# Tuning a minibinder against Rpo5

The starting design is an 86-residue minibinder, a helix and four strands, that lays its sheet against DNA-directed RNA polymerase subunit Rpo5 from Staphylothermus marinus. None of these binders was made or assayed; structures and outcomes alike are computed.

Target: MSRKKPNILEHELVPKHEVLSVREAAELLRKLKIKPAQLPWISIDDPVVKAIKAKPGDIIRIIRKSPTAGEAIAYRYVVVDTLRPRKKEKV

Starting design: SEYEREERKLINEAIKYVKKELPDAELLEYEVENFFPKKDAPKEGGLKLLLSIRFEAKDKNGNPITIYVNIAMDGNKYYFSMFVEQ

Modelled complex:
């Protein structure tokens, strides 16, 4: 029996990530009345983005389990990351 | 620096925007995910991208929420967007 290496997409705690088709992306943007870059961003260098082979300009649907709502859906726009270090700051 | 001042201004505008849109949220921390000076801002998805910022906050019930704000522009007009996740 061969042992499959762990994949970050298959971990129990990692939400499901799907690249939207052109049609799905257009429908989402029309419904929200926004341009693609107005969605929250995710870097092309993100391990999950690499794993699903998403490209700059793709929209990713993220489906996660929610203790209160059952499932929660979020969307991200794939961008080319900048190499500017950031740290968290208090508001 | 000029870039740090421009970034600070955009961060302050994002904070002001969130407080206006979600007055009951308690903002705790933020992280700038991306910043582009206006002179160097790339045009993606039909807009020049200026700031992408993520807030960790609590809603009115004390539940943790994450707030994403993007600031972009087209010509001289600014576009703000906000998405809240639990």
């Amino acid at each position: 029996m061969s042992r499959k290496k762990p994949n970050i997409l298959e971990h129990e705690l990692v939400p499901k990530h799907e690249v939207l088709s052109v049609r799905e992306a257009a429908e989402l943007l029309r419904k929200l009345k926004i341009k693609p870059a107005q969605l929250p961003w995710i870097s092309i260098d993100d391990p999950v983005v690499k794993a699903i082979k998403a490209k700059p300009g793709d929209i990713i649907r993220i489906i996660r389990k929610s203790p209160t709502a059952g499932e929660a859906i979020a969307y991200r726009y794939v961008v080319v990351d900048t190499l500017r270090p950031r740290k968290k700051e208090k508001v | 620096s000029e870039y740090e001042r421009e970034e600070r201004k955009l961060i302050n505008e994002a904070i002001k925007y969130v407080k206006k849109e979600l007055p009951d949220a308690e903002l705790l921390e933020y992280e700038v995910e991306n910043f582009f000076p206006k002179k160097d801002a790339p045009k993606e998805g039909g807009l020049k991208l200026l700031l992408s910022i993520r807030f960790e906050a609590k809603d009115k019930n004390g539940n943790p929420i994450t707030i994403y704000v993007n600031i972009a522009m087209d010509g001289n007009k600014y576009y703000f967007s906000m998405f809240v996740e639990q």

The binder's sheet covers target residues Ala37 to Trp41, while its Tyr68 and Glu85 hold target Arg76. Along the sheet's edge, binder Leu28 and Tyr30 pair backbones with Val91 and Glu89 in the target's tail. Below, residues are the binder's unless marked as the target's, and the start is our first working design.

## 1. Gln86→Glu

The terminal Gln86 hydrogen-bonds through its backbone to target Arg64. The variant is expected to bind far less avidly than the working design. No reliable pose emerges, which that backbone contact alone does not explain.

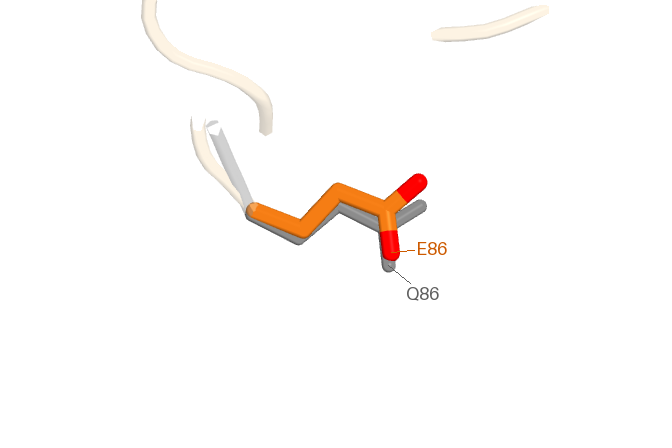
Gln86→Glu, with the old binder overlaid on the new pose: old side chain gray, new orange, and no target residue (otherwise blue) near enough to draw. Dashes in these pictures mark polar contacts in a single prediction; the discussion ignores those that don't recur across predictions.

## 2. Asn34→Gln + Phe36→Tyr + Phe83→Leu

Asn34 and Phe36 lean on target Trp41, and Phe83 on target Leu39 and Pro40. Together, these mutations are predicted to weaken binding greatly. The binder's placement becomes uncertain, and no single mutation can be blamed.

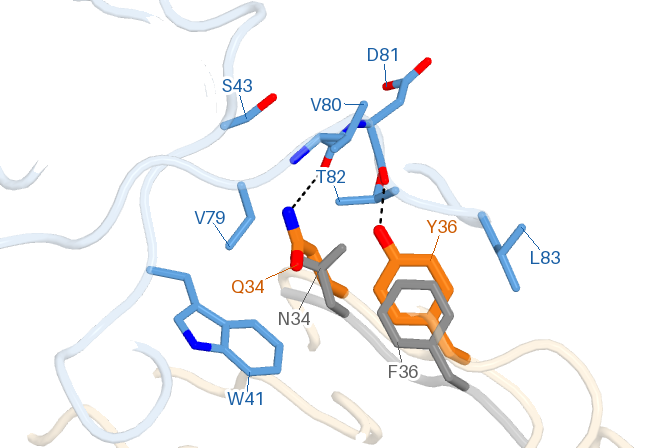
Asn34→Gln + Phe36→Tyr beside target Trp41 and Val79 to Leu83.

## 3. Glu31→Leu + Glu33→Tyr + Asn34→Gly

Glu31 lies against target Arg86 and Lys88; Glu33 grazes target Trp41, where Asn34 rests. Introducing these mutations increases predicted affinity, and this becomes the working design. Leu31 adds target Lys87, Tyr33 meets target Arg86, and Gly34 largely releases the tryptophan. Extra packing along the tail may help, as may a new salt bridge from Glu7 to target Lys87.

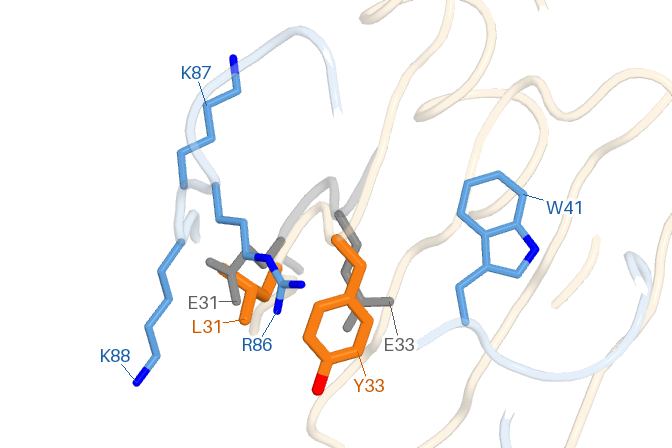
Glu31→Leu + Glu33→Tyr with target Trp41 and Arg86 to Lys88.

## 4. Phe36→Tyr + Leu51→Ala + Tyr79→Ile

Phe36 sits on target Trp41, which Leu51 only brushes; Tyr79 skims target Gln38. Computed affinity increases, and all three carry forward. Tyr36 keeps the tryptophan, reaches target Asp81 and Thr82, and hydrogen-bonds to the backbone of target Val80. Phe35 now pairs backbones with target Leu83. The added hydroxyl plausibly anchors this stretch, though it is not tested alone.

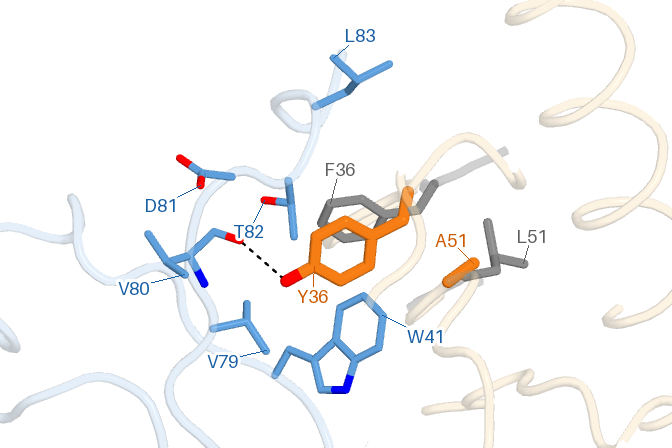
Phe36→Tyr + Leu51→Ala with target Trp41 and Val79 to Leu83.

## 5. Glu29→Asp

Glu29 contacts target Lys88 and Glu89. This candidate is predicted to bind less avidly than the working design. Asp29 keeps only the lysine, and both Leu31 and Phe35 lose tail contacts, suggesting that the shorter side chain lets the tail shift.

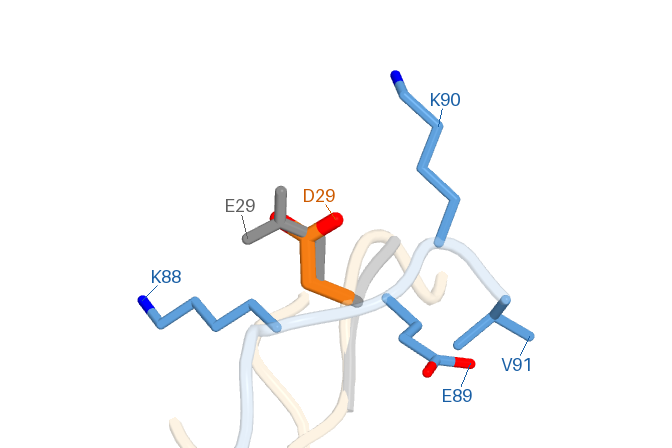
Glu29→Asp beside target Lys88 to Val91.

## 6. Leu31→Glu + Tyr33→Leu + Phe83→Leu

Leu31 runs along target Pro85 to Lys88, Tyr33 meets target Trp41, and Phe83 covers target Leu32, Leu39 and Pro40. The combination is predicted to weaken binding. Glu31 gains a salt bridge to target Arg86, but Leu83 retains only target Pro40, and Ser81 loses its hydrogen bond to target Gln38. Thinner packing may be responsible.

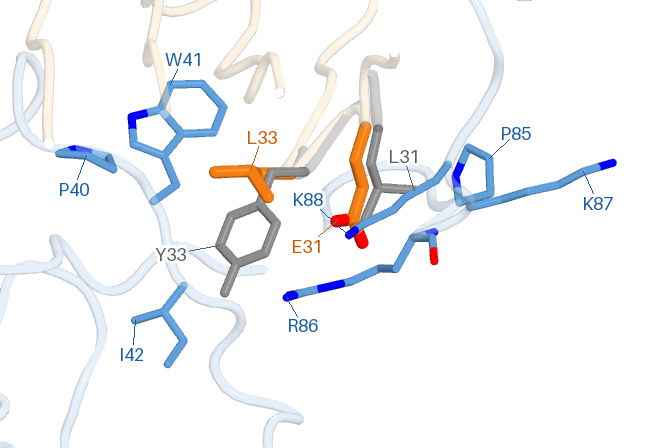
Leu31→Glu + Tyr33→Leu near target Trp41 and Pro85 to Lys88.

## 7. Tyr33→Leu

Tyr33 rests against target Trp41. Introducing leucine alone increases modelled affinity, giving a new working design. Leu33 merely grazes the tryptophan and nothing is gained elsewhere, so the contacts leave this improvement unexplained.

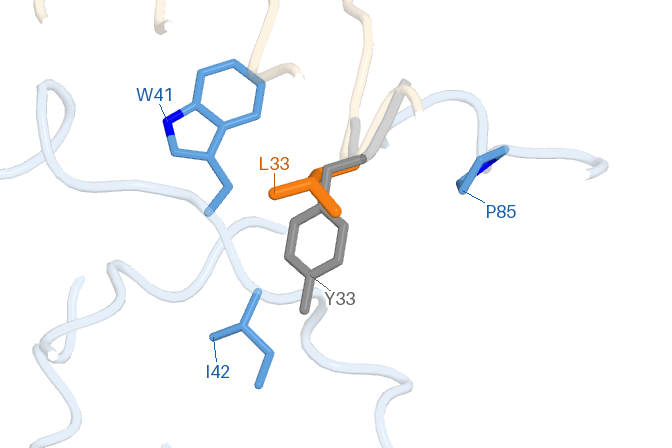
Tyr33→Leu with target Trp41, Ile42 and Pro85.

## 8. Glu29→Asn + Gly34→Leu + Tyr68→Val

Glu29 touches target Glu89, and Gly34 skims target Trp41, Thr82 and Leu83. Tyr68 lies against target Pro40 and Arg76, hydrogen-bonding to the latter. Predicted affinity falls sharply, with no dependable pose. Valine lacks tyrosine's reach and hydroxyl, one possible cause.

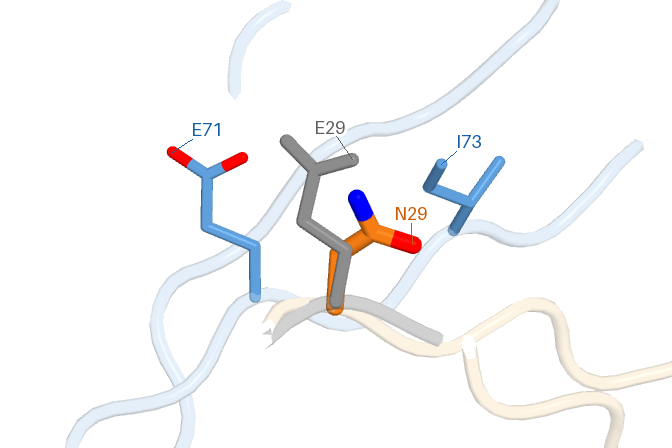
Glu29→Asn, old binder overlaid on the new pose, with target Glu71 and Ile73.

## 9. Lys43→Asp + Arg54→Glu + Phe83→Leu

Lys43 has no lasting contact, Arg54 sits near the like-charged target Lys88, and Phe83 covers target Leu39 and Pro40. The variant is expected to bind about as well as the working design, which stays. Glu54 and Glu56 form salt bridges to that lysine, perhaps offsetting the lost packing on target Leu39.

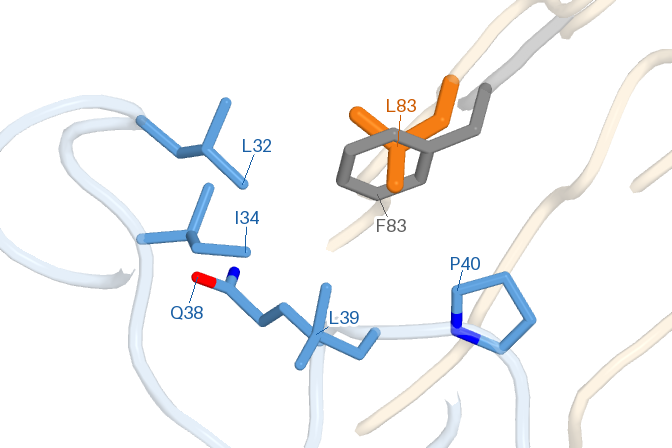
Phe83→Leu among target Leu32, Ile34 and Gln38 to Pro40.

## 10. Arg54→Glu + Ser81→Asp + Met82→Leu

Arg54 neighbors target Lys88, Ser81 hydrogen-bonds to the backbone of target Gln38, and Met82 makes no persistent contact. These mutations are predicted to weaken binding severely. Glu54 forms no salt bridge here, Asp81 loses the hydrogen bond, and Phe35 and Pro37 lose contacts with target Leu83. Loosening two patches at once probably matters.

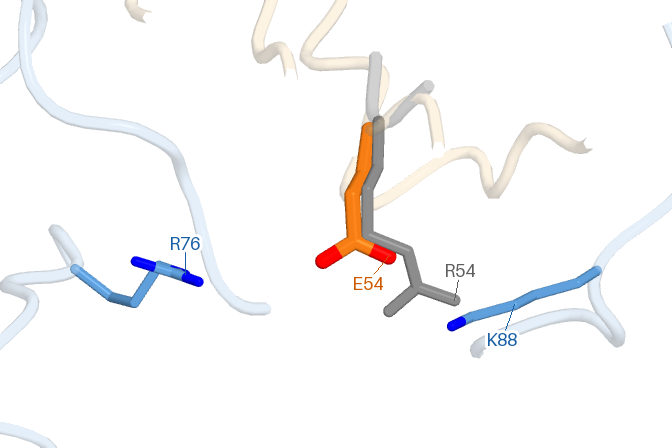
Arg54→Glu with target Arg76 and Lys88.

## 11. Glu29→Tyr + Gly34→Gln + Lys38→Glu

Glu29 meets target Glu89, Gly34 skims target Trp41, Thr82 and Leu83, and Lys38 has no steady partner. Introducing the three greatly decreases computed affinity. Tyr29 adds target Lys90, and Gln34 engages target Trp41 and Thr82, but Phe35 loses its backbone pairing. Bulk at position 34 may displace the tail.

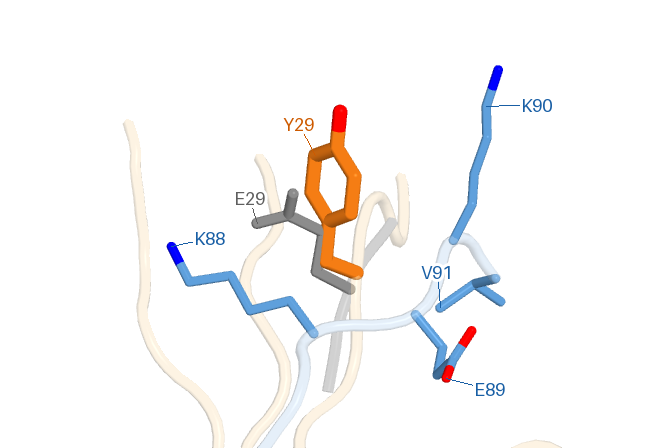
Glu29→Tyr beside target Lys88 to Val91.

## 12. Pro37→Phe + Ala51→Tyr + Glu85→Tyr

Pro37 rests on target Leu83, Ala51 brushes target Trp41, and Glu85 forms a salt bridge with target Arg76. Predicted affinity drops steeply, and no pose is convincing. Three new rings could crowd the interface, while the charge pair is necessarily lost.

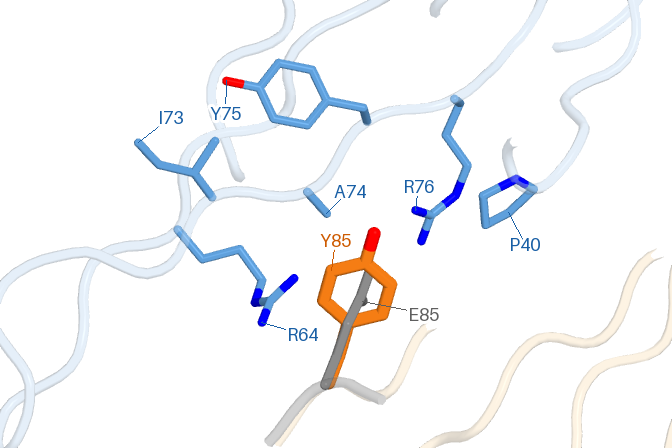
Glu85→Tyr near target Pro40, Arg64 and Arg76.

## 13. Leu31→Glu + Tyr36→Phe + Gly45→Asp

Leu31 contacts target Lys87 and Lys88, Tyr36 spans target Trp41 and Val80 to Thr82, and Gly45's backbone bonds to target Lys35. This candidate is expected to bind about as well as the working design and is not kept. Phe36 and Asp45 lose their positions' hydrogen bonds, but new links from Leu33 to target Arg86 and Glu4 to target Arg84 may compensate.

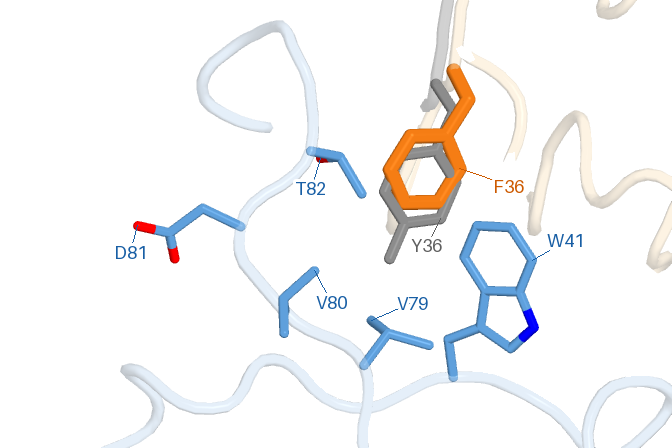
Tyr36→Phe with target Trp41 and Val79 to Thr82.

## 14. Phe83→Leu

Phe83 covers target Leu39 and Pro40. Alone, this mutation is predicted to weaken binding. Leucine reaches only the proline, and Ser81 again loses its bond to target Gln38. The ring apparently both fills this hydrophobic patch and steadies the neighboring polar contact.

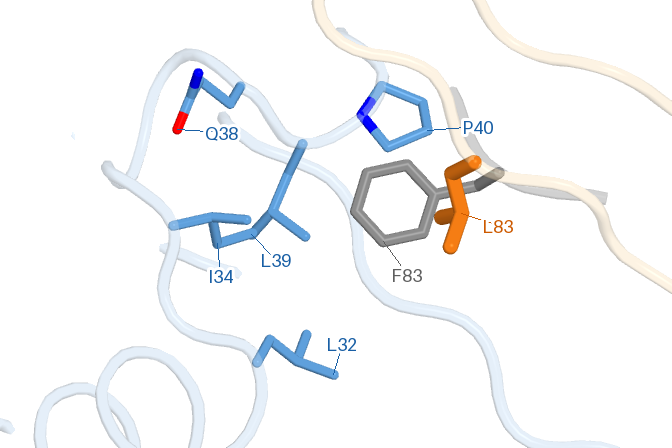
Phe83→Leu facing target Leu32, Ile34 and Gln38 to Pro40.

## 15. Leu31→Glu + Gly45→Asp + Ser52→Thr

Leu31 touches target Lys87 and Lys88, Gly45 bonds to target Lys35, and Ser52 to the backbone of target Trp41. Introducing these mutations sharply decreases modelled affinity. Thr52 keeps its bond and adds target Pro40, while Asn70 loses its bond to target Gln38. Since candidate 13 tolerates the other two mutations, threonine's extra methyl is the main suspect.

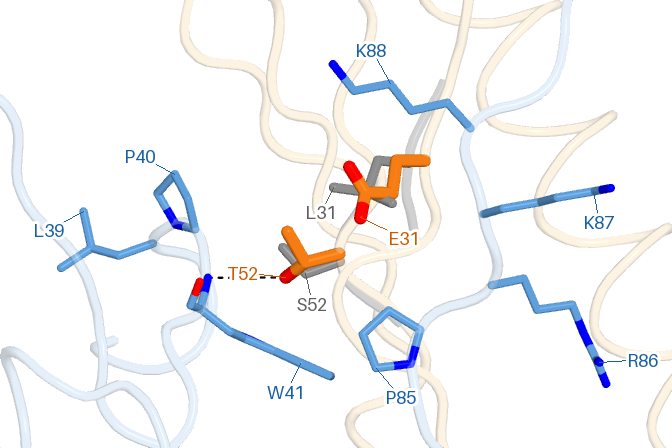
Leu31→Glu + Ser52→Thr with target Leu39 to Trp41 and Pro85 to Lys88.

## 16. Leu31→Glu + Gly45→Asp + Ala51→Leu

Leu31 and Gly45 contact those same target lysines, and Ala51 grazes target Trp41. Predicted affinity is about maintained, and the working design stands. Glu31 largely leaves the tail, though Glu29 gains a salt bridge to target Lys90. Leu51 remains peripheral, suggesting there is room here.

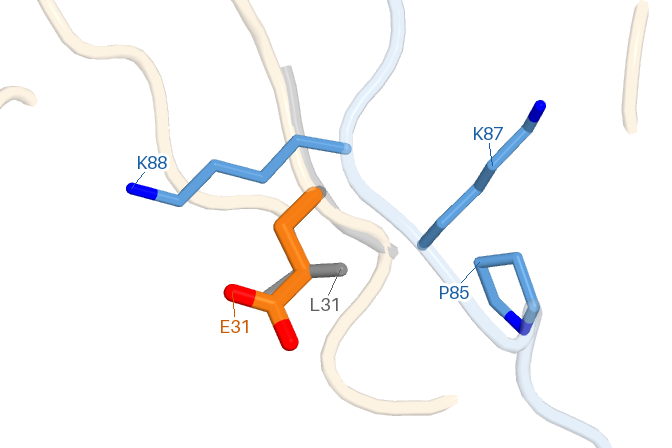
Leu31→Glu near target Pro85, Lys87 and Lys88.

## 17. Pro37→Leu

Pro37 sits against target Leu83. The variant is expected to bind far less avidly than the working design. Leu37 finds no stable contact, and Phe35 loses both packing and backbone pairing with target Leu83. Proline's rigidity probably shapes this loop to receive the tail.

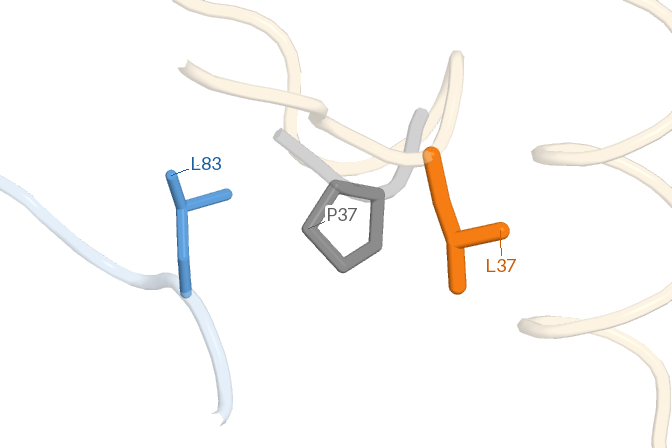
Pro37→Leu beside target Leu83.

## 18. Leu31→Glu + Gly45→Asp + Ser81→Asp

Leu31 and Gly45 meet their target lysines, while Ser81 bonds to the backbone of target Gln38. The combination is predicted to weaken binding slightly. Asp81 still hydrogen-bonds to that glutamine, though no longer to its backbone, which may explain a milder loss than in candidate 10.

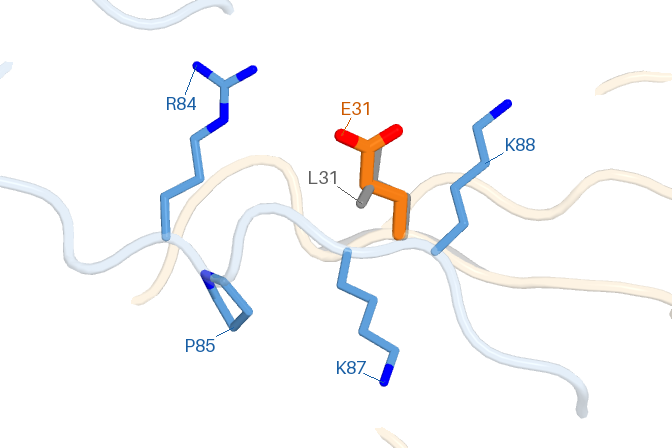
Leu31→Glu with target Arg84, Pro85, Lys87 and Lys88.

## 19. Glu29→Ile + Tyr36→Trp + Phe83→Val

Glu29 touches target Glu89, Tyr36 spans target Trp41 and Val80 to Thr82, and Phe83 covers target Leu39 and Pro40. Computed affinity decreases greatly, leaving no trustworthy pose. Valine probably underfills position 83, but the other mutations could contribute.

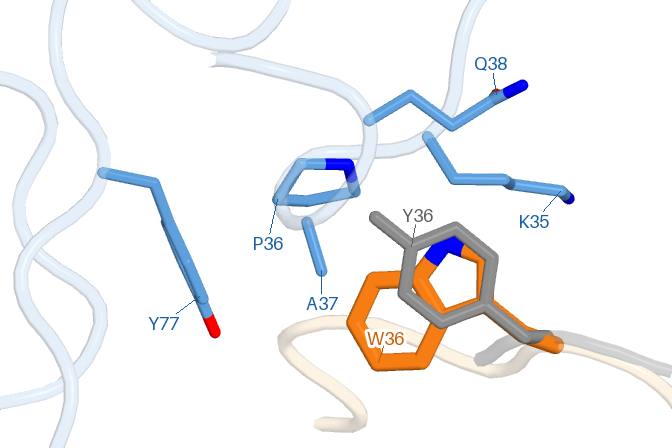
Tyr36→Trp, old binder overlaid on the new pose, with target Lys35 to Gln38 and Tyr77.

## What Rpo5 wants from a binder

Candidate 7 is the best overall, predicted to bind far better than the start. It carries Glu31→Leu + Glu33→Leu + Asn34→Gly + Phe36→Tyr + Leu51→Ala + Tyr79→Ile.

Final design: SEYEREERKLINEAIKYVKKELPDAELLEYLVLGFYPKKDAPKEGGLKLLASIRFEAKDKNGNPITIYVNIAMDGNKYIFSMFVEQ

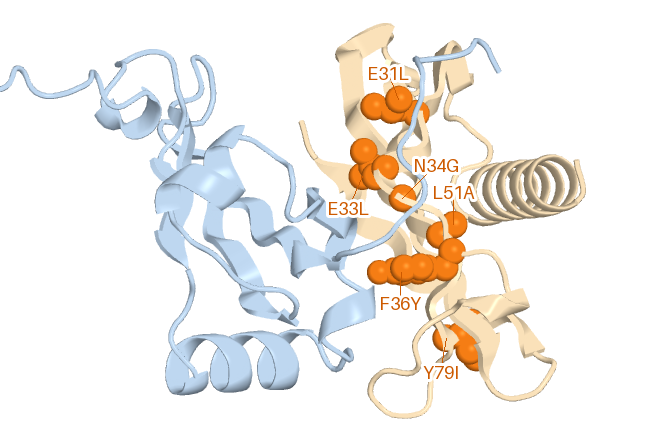
The final complex, target pale blue and binder pale orange, with side chains that differ from the start as orange spheres.

The predictions favor a binder that covers target Ala37 to Trp41 while pairing with the tail's backbone. Single mutations give the firmest preferences: phenylalanine's ring at 83, rigid proline at 37, glutamate over the shorter aspartate at 29, and leucine over tyrosine at 33.

Combined mutations suggest keeping glycine at 34, tyrosine or phenylalanine at 36, small hydrogen-bonding serines at 52 and 81, and Tyr68 and Glu85 against target Arg76. Tyr30 and Asn70 make extensive contacts but are never varied. Positions 31, 45 and 51 appear more forgiving.

The models argue against shrinking position 83, adding bulk at 34 or 52, or disturbing the pairing of Phe35 with target Leu83, even when new contacts appear elsewhere.